Engineer: The target is a mannose-6-phosphate isomerase-like protein of the cupin superfamily, from Pseudomonadota.

Target sequence: MKASLSELLARIPGAPSPQSPAAERFAQGFSHGSMSVGLYAPAGSDLQQPHRRDELYIIQAGAGELVIAEVRHAFVAGDVFFVGSGVEHRFENFSADFSTWVIFWGPAGGESQT

Starting nanobody, numbered sequentially along the chain: QVQLVESGGGLVQPGGSLRLSCAASGFTFSRHYMTWVRQAPGKGPEWIATITGDGTKYYDDSTKGRFTISRDNAKNTLYLQMTSLKPEDTALYYCAKLRFSLDSENLFKIDYRGPGTQVTVSS

This is the structural model for those sequences.
């Protein structure tokens, strides 16, 4: 399975619909079992709410900051972040070309530690 | 606690205009997308328009060009300006707050809505 960067970027923004009534700046690439891969390219403010599953961000392009639980982390393309289930986070002060891969996996509430 | 209270509905003749208002409290209004939805008797809910925190607007095709969504972040108020009203616009109109999550099948879902304000278009 392959997710093409150029094909996913061409889908952003997705048109609003009755089921999702604002332009979508996220495009699903592929999924297998509990794992999913997509591309997120926010514009203006990143107003996302906490998610139920564990997540990776792999910065594809651009620069900016990711605030995780009120701790500010600068990023550049190639950087990787882990954000656990239910943790508040948002991208801020990001460049116009910013995009990131988004990988979710595991159960709602995140994976247990041993 | 989140509260959304709509006002400005009423009876109007075909071709008329109304401006609906929605007073919001209990959350950071400017950080949330807001939407208008209507429901006519015996029908399912119908999305009308959405506005982002910074003012970008999206419209359903059925009311595009006749209805204008707007917001005043300083007053925590959402608006719907309606013109060229038709009998088919008769419905209960709801203000709603959206939840945005990357970990869902639909990125945007209604999180809270108000009790609604009735709009009746009749000669």
């Amino acid at each position: 399975m392959k997710a093409s960067l150029s094909e996913l970027l061409a889908r952003i923004p997705g048109a609003p619909s009755p089921q999702s009534p604002a332009a979508e700046r996220f495009a699903q690439g592929f999924s297998h079992g509990s794992m999913s891969v997509g591309l997120y390219a926010p514009a203006g403010s990143d107003l996302q709410q906490p998610h139920r599953r564990d997540e990776l961000y792999i910065i594809q392009a651009g620069a900016g900051e990711l605030v995780i639980a009120e701790v500010r982390h600068a990023f550049v393309a190639g950087d990787v972040f882990f954000v656990g289930s239910g943790v508040e986070h948002r991208f801020e002060n990001f460049s116009a070309d910013f995009s990131t891969w988004v990988i979710f996996w595991g159960p709602a509430g995140g994976e247990s530690q041993t | 606690q989140v509260q959304l209270v709509e006002s400005g509905g009423g009876l109007v003749q075909p071709g008329g205009s109304l401006r609906l208002s929605c007073a919001a409290s209990g959350f950071t209004f400017s950080r949330h997308y807001m939407t208008w939805v209507r429901q006519a008797p015996g029908k399912g809910p119908e999305w009308i328009a959405t506005i982002t925190g910074d003012g970008t607007k999206y419209y359903d095709d059925s009311t595009k060009g006749r209805f204008t969504i707007s917001r005043d972040n300083a007053k925590n108020t959402l608006y719907l300006q309606m013109t060229s009203l038709k009998p088919e616009d008769t419905a209960l109109y709801y203000c709603a707050k959206l939840r945005f999550s990357l970990d869902s099948e639909n990125l945007f879902k209604i999180d809270y809505r108000g009790p609604g304000t009735q709009v009746t278009v009749s000669s």

Analyst: All structures and binding effects discussed here are predicted, not measured.

Engineer: What happens with S to D at binder position 101 and F to V at 108?

Analyst: In CDR3, S101 only grazes target Q49, P50 and H51, while F108 rests against target S20, A22 and E24, its backbone hydrogen-bonding to S20. The pair is predicted to be severely damaging, so the start remains the incumbent. No reliable pose emerges. Losing the aromatic ring may be responsible, but the two effects cannot be separated.

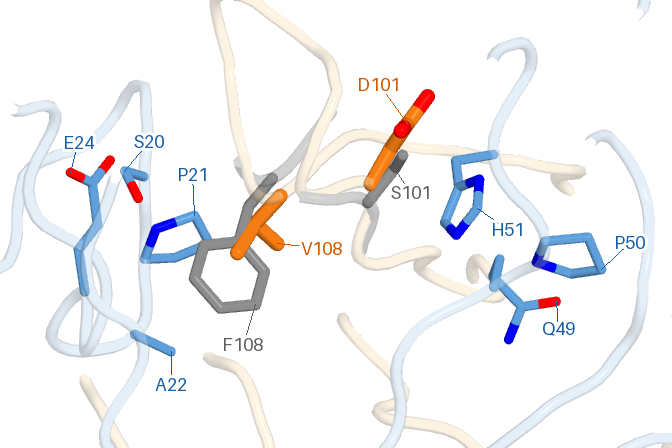
S to D at 101 and F to V at 108 near target S20, A22, E24 and Q49, with old side chains gray, new ones orange and target residues blue. Here and below, any dashes link polar atoms that lie close in one sampled model; a bond that most other predictions lack is treated as absent in the text.

Engineer: And T to N at position 56 with R to D at 99?

Analyst: T56 in CDR2 has no stable target contact. R99 in CDR3 lies against target Q49 and hydrogen-bonds to the P50 backbone. Predicted affinity is higher, and this variant becomes the incumbent. D99 keeps the Q49 contact without the P50 bond. Binder D54 gains a hydrogen bond to target S45 and binder W47 reaches target S17, though the F108 backbone bond and binder N106's contact with target Q19 disappear. An acid may suit a site bearing target R52, R53 and R90.

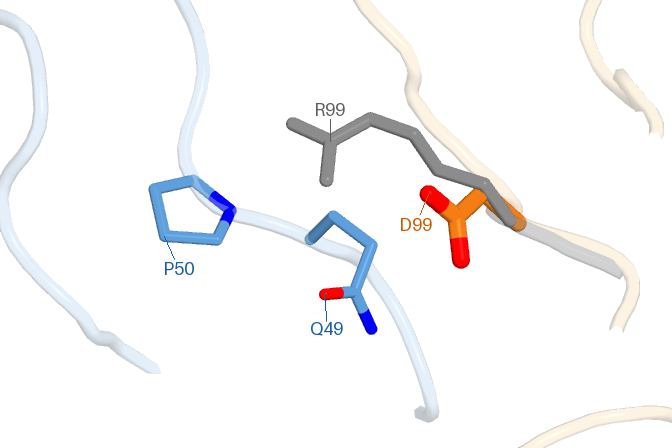
R to D at 99 beside target Q49 and P50.

Engineer: What about K to A at position 57 and Y to F at 58?

Analyst: Both are in CDR2, where K57 makes no lasting target contact and Y58 sits against target P16, A22 and A23. Predicted binding is essentially unchanged, and the incumbent stays. A57 also makes no steady contact, and F58 keeps the same partners, suggesting that the hydroxyl is dispensable.

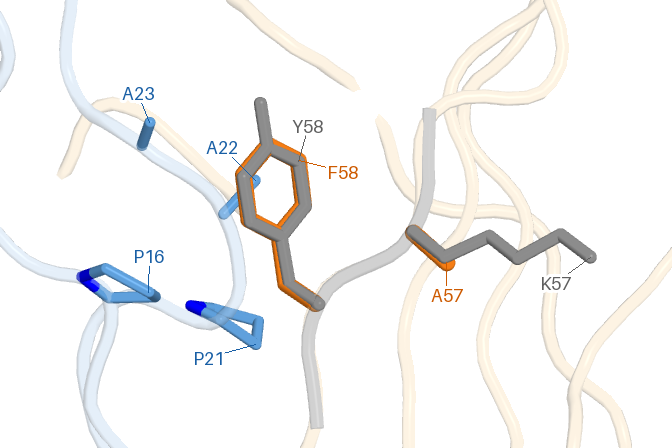
K to A at 57 and Y to F at 58, with target P16, A22 and A23.

Engineer: How does T to H at position 50 fare?

Analyst: T50 in CDR2 touches target P21 and hydrogen-bonds to its backbone. Histidine is predicted to be strongly deleterious. It keeps both interactions and reaches target A22, but binder Y33, W47 and F108 lose contact with target A22, S17 and P21, respectively. The larger ring probably crowds its neighbours.

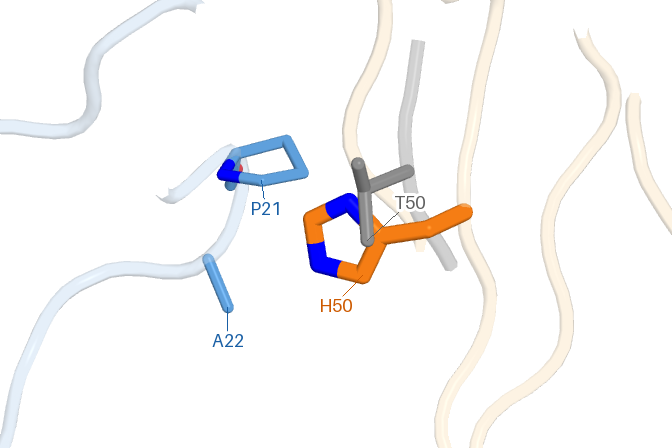
T to H at 50 beside target P21 and A22.

Engineer: Suppose we combine D to L at position 99 with F to W at 108?

Analyst: In the incumbent, D99 touches target Q49, and F108 meets target S20, P21 and A22. Predicted binding is greatly reduced, with no dependable pose. Tryptophan may be too bulky for this target loop, though either mutation could contribute.

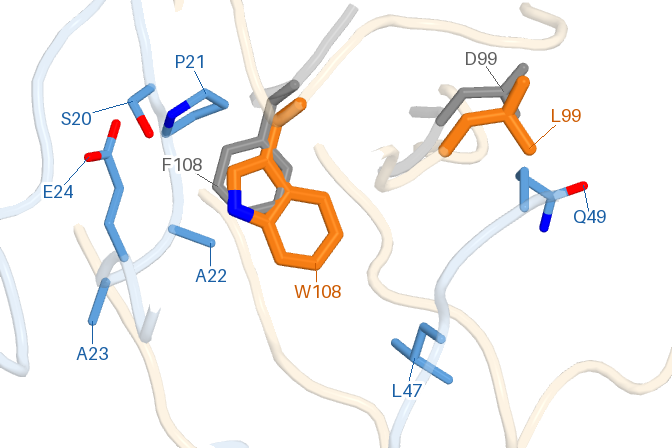
D to L at 99 and F to W at 108, with target S20, P21, A22 and Q49.

Engineer: What of D to E at position 99 and F to L at 100?

Analyst: Beside D99's contact with target Q49, F100 in CDR3 presses on target Y40 and Q48 and forms a backbone-to-backbone hydrogen bond with Q49. Predicted affinity is much lower. Both positions keep their Q49 interactions, but L100 trades target Y40 for L47. Binder H32 and D54 lose their hydrogen bonds to target Q49 and S45. Lost aromatic packing is a plausible cause, although the longer acid may also matter.

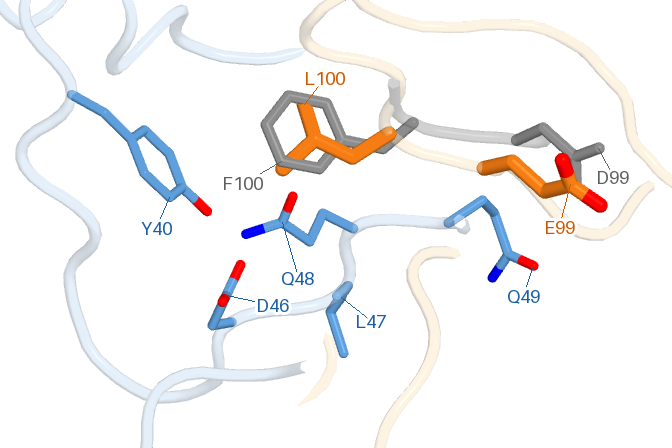
D to E at 99 and F to L at 100 near target Y40, L47, Q48 and Q49.

Engineer: And D to L at position 99 alone?

Analyst: Replacing the acid beside target Q49 is predicted to be damaging, though less so than when paired with W108. Leucine still touches Q49, but binder H32 loses its bond to that residue, and binder D54 no longer rests on target S45. Aspartate seems to support these neighbouring polar contacts.

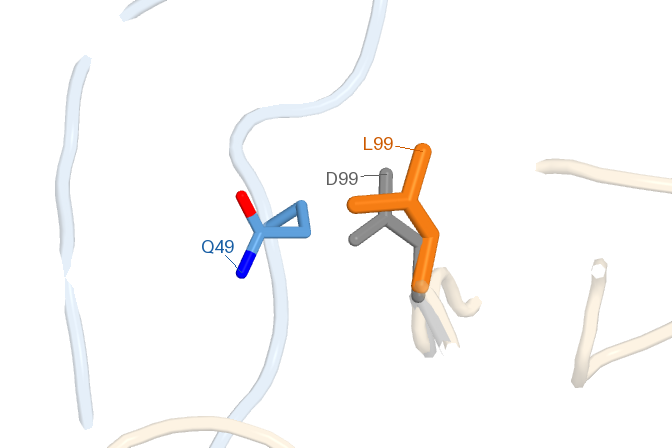
D to L at 99 beside target Q49.

Engineer: What does Y to F at position 58 do by itself?

Analyst: The tyrosine covers target P16, A22 and A23. The mutation is predicted to be neutral and is not carried forward. Phenylalanine preserves those contacts, although binder D54 loses its packing against target S45. The ring appears to do the work.

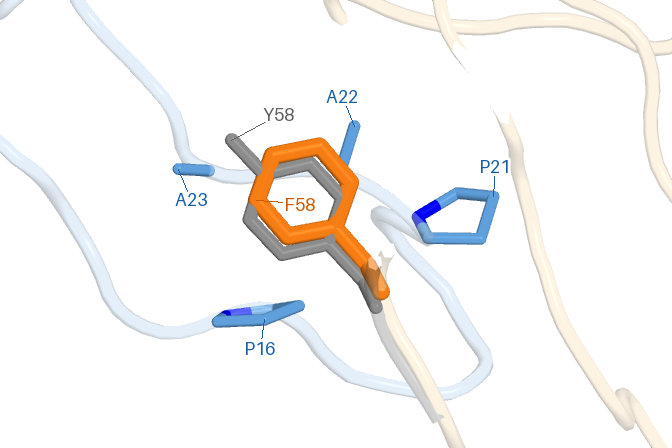
Y to F at 58 near target P16, A22 and A23.

Engineer: What if position 56 goes back, N to T?

Analyst: N56 has no consistent partner on the target. The reversal is predicted to be tolerated, and the incumbent keeps N56. Threonine has no partner either, though a hydrogen bond from binder D54 to target S45 is lost. This points to D99 as the source of the earlier gain.

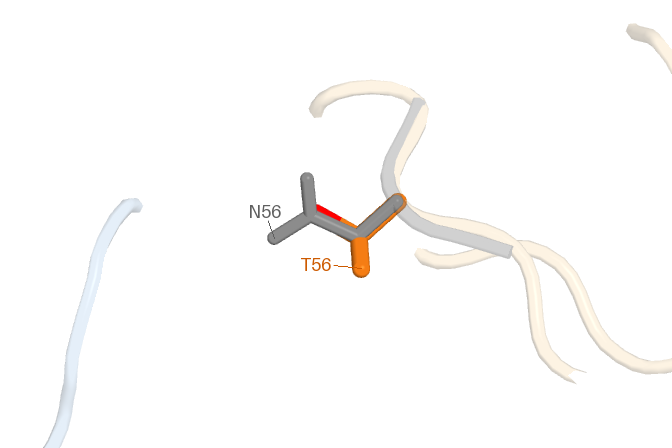
N to T at 56, with no target residue close enough to be drawn.

Engineer: How about G to M at position 53 with L to Y at 107?

Analyst: G53 in CDR2 brushes target L47, and L107 in CDR3 lies against target E24 and F26. Predicted binding is sharply reduced. M53 reaches target S45, and Y107 keeps leucine's partners. Some packing is gained elsewhere, but binder H32 loses its bond to target Q49, and binder Y33 and T50 lose packing against target L47 and P21. Added bulk at either position may shift the fit.

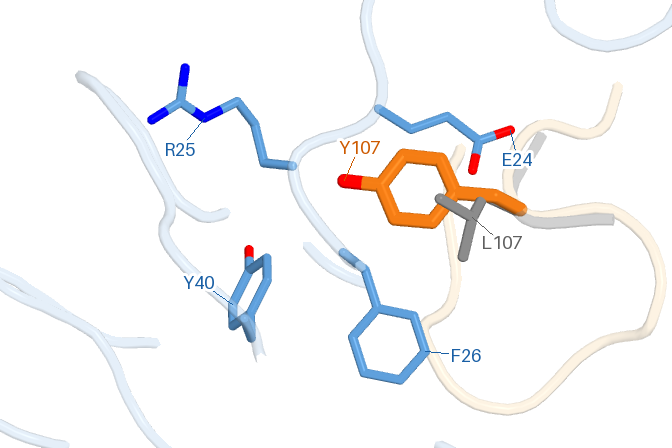
L to Y at 107 near target E24, R25, F26 and Y40.

Engineer: And Y to V at position 58 with F to W at 108?

Analyst: These rings share a target loop, Y58 touching P16, A22 and A23, and F108 touching S20, P21 and A22. The combination is predicted to be highly deleterious. Without a credible pose, contacts cannot show which mutation is responsible.

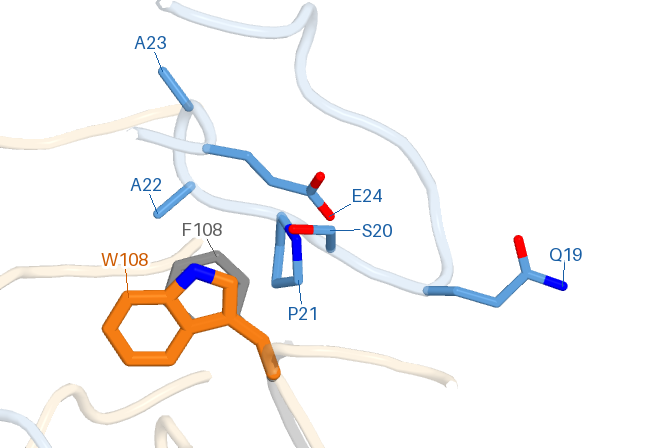
F to W at 108 beside target S20, P21 and A22.

Engineer: What follows from Y to L at position 58 and F to Q at 100?

Analyst: Y58 contacts target P16, A22 and A23, while F100's ring meets target Y40 and Q48. Predicted affinity is far lower. L58 retains only A23. Q100 keeps the backbone bond to target Q49 and adds a bond to the L47 backbone, but loses Y40 and Q48. The new polar contact apparently cannot offset the packing lost across both positions.

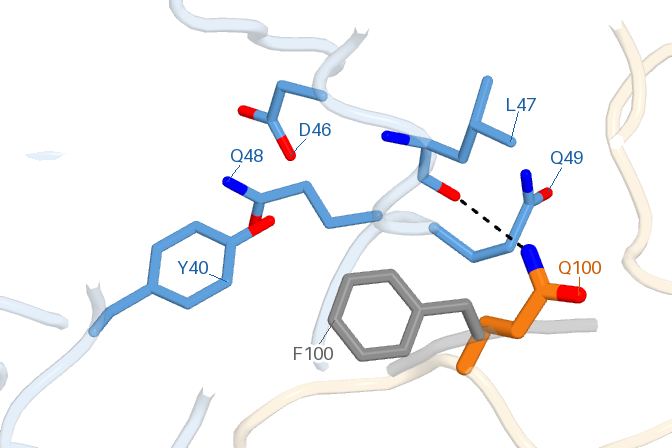
F to Q at 100 near target Y40, L47, Q48 and Q49.

Engineer: What about F to N at position 100 on its own?

Analyst: Exchanging the ring that lies on target Y40 and Q48 is predicted to be very damaging, and no trustworthy pose results. Asparagine could in principle make the same backbone bond, so the large hydrophobic side chain is probably what it lacks.

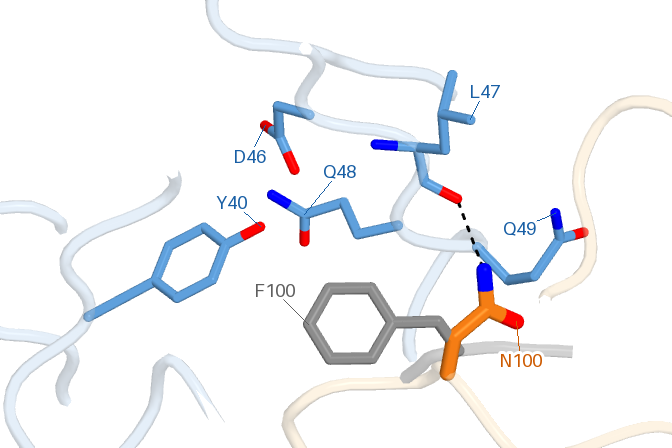
F to N at 100 with target Y40, Q48 and Q49.

Engineer: How do T to Q at position 50 and Y to R at 58 fare?

Analyst: T50 touches and hydrogen-bonds to target P21, and Y58 spans target P16, A22 and A23. Predicted binding is heavily reduced. Q50 touches only A22 and R58 only A23, while binder Y33 and W47 lose contacts with the same loop. Long polar side chains seem a poor match, though neither is isolated here.

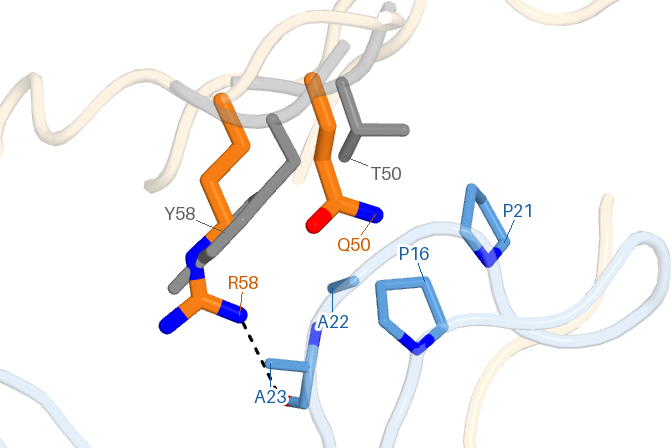
T to Q at 50 and Y to R at 58 near target P16, P21, A22 and A23.

Engineer: And T to D at position 52?

Analyst: T52 in CDR2 has no persistent target contact. The mutation is predicted to be beneficial, and it joins N56 and D99 in a new incumbent. D52 has no steady partner either, so contacts do not explain the gain. Longer-range electrostatics or an effect on CDR2's shape are possibilities.

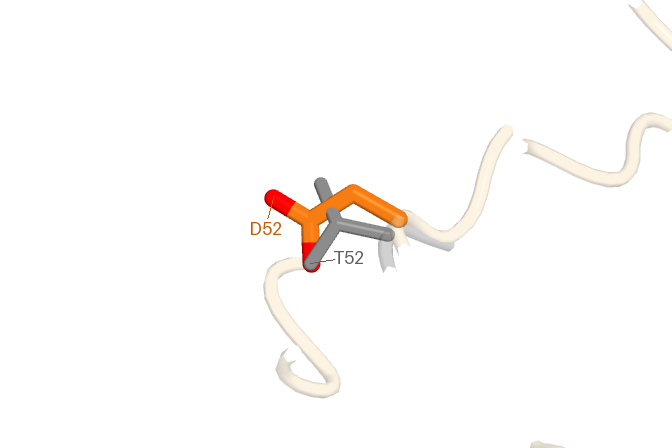
T to D at 52, with no target residue near enough to be shown.

Engineer: What happens with Y to I at position 58?

Analyst: The tyrosine still lies across target P16, A22 and A23. With isoleucine, predicted affinity is much lower. I58 misses A22, binder W47 slips from target S17 and S17's neighbour P18 to P16, and binder T50 loses packing against target P21. Binder F108 gains contacts, but a branched side chain apparently cannot replace the flat ring.

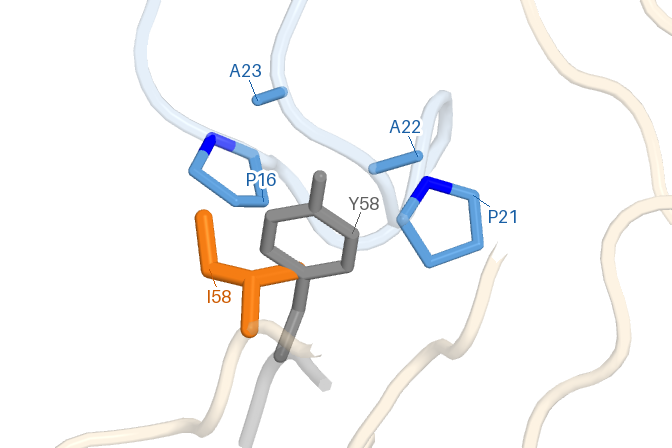
Y to I at 58 beside target P16, A22 and A23.

Engineer: What about L to W at position 102?

Analyst: L102 in CDR3 nestles among target F26, Y40, V102 and F104, all on strands. The mutation is predicted to be deleterious. Tryptophan adds target Q48 and H51 but loses target V102, and binder D103 loses its salt bridge to target R53 and its bond to that residue's backbone. The larger ring likely displaces its charged neighbour.

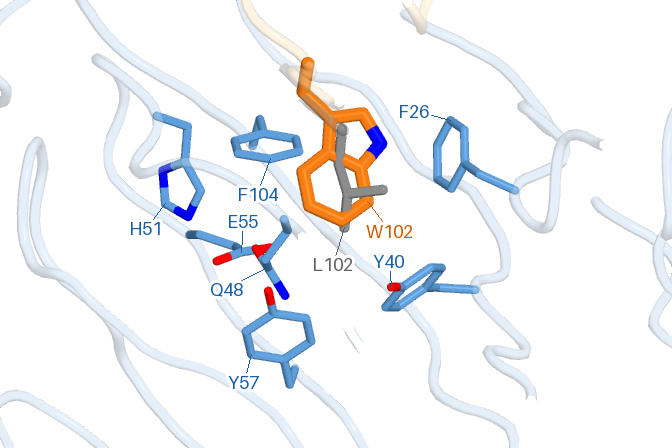
L to W at 102 among target F26, Y40, Q48, H51 and F104.

Engineer: And T to L at position 50?

Analyst: Threonine sits against target P21 and bonds to its backbone. Leucine is predicted to be severely damaging. It touches P21 and A22 without that bond, while binder Y33 loses target A22 and binder W47 loses target S17 and P18. Since histidine keeps the bond and also fares badly, excess size is the likelier shared cause.

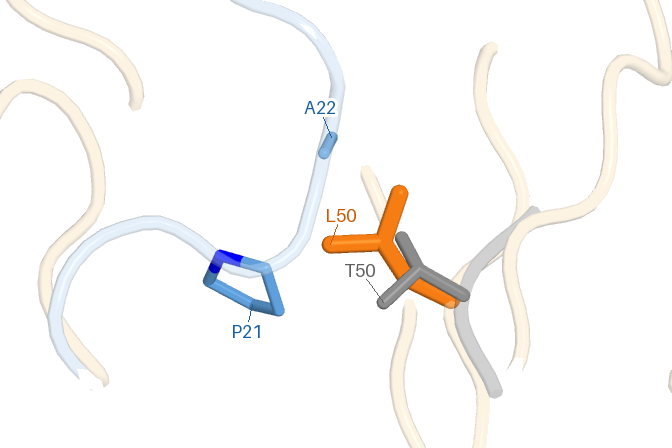
T to L at 50 beside target P21 and A22.

Engineer: Which variant is best overall?

Analyst: The one with T to D at 52, T to N at 56 and R to D at 99. Its predicted binding is greatly improved over the start, and its interface is modelled with confidence.

Final sequence: QVQLVESGGGLVQPGGSLRLSCAASGFTFSRHYMTWVRQAPGKGPEWIATIDGDGNKYYDDSTKGRFTISRDNAKNTLYLQMTSLKPEDTALYYCAKLDFSLDSENLFKIDYRGPGTQVTVSS

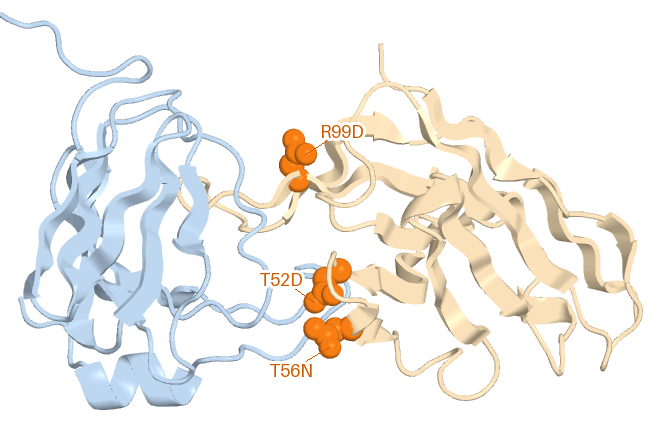
The whole final complex, with the target pale blue, the binder pale orange and side chains that differ from the start as orange spheres.

Engineer: What does this target want from a binder?

Analyst: The predictions favor a close fit around the target loop from P16 to A23. On the binder, that means a small threonine at 50 and an aromatic ring at 58, either tyrosine or phenylalanine, supported by Y33, framework W47 and L98. F108 also looks worth keeping, though its replacements all come with other mutations.

Toward the target's strands, they favor binder F100 against target Y40, binder L102 in the hydrophobic patch, and binder D103 paired with target R53. Aspartate is favored at binder positions 52 and 99, while 56 and 57 appear permissive.

They argue against extra bulk at 50 or 102 and against removing the rings at 58 or 100. A larger side chain can touch more of the target and still lower predicted affinity when its neighbours lose their contacts.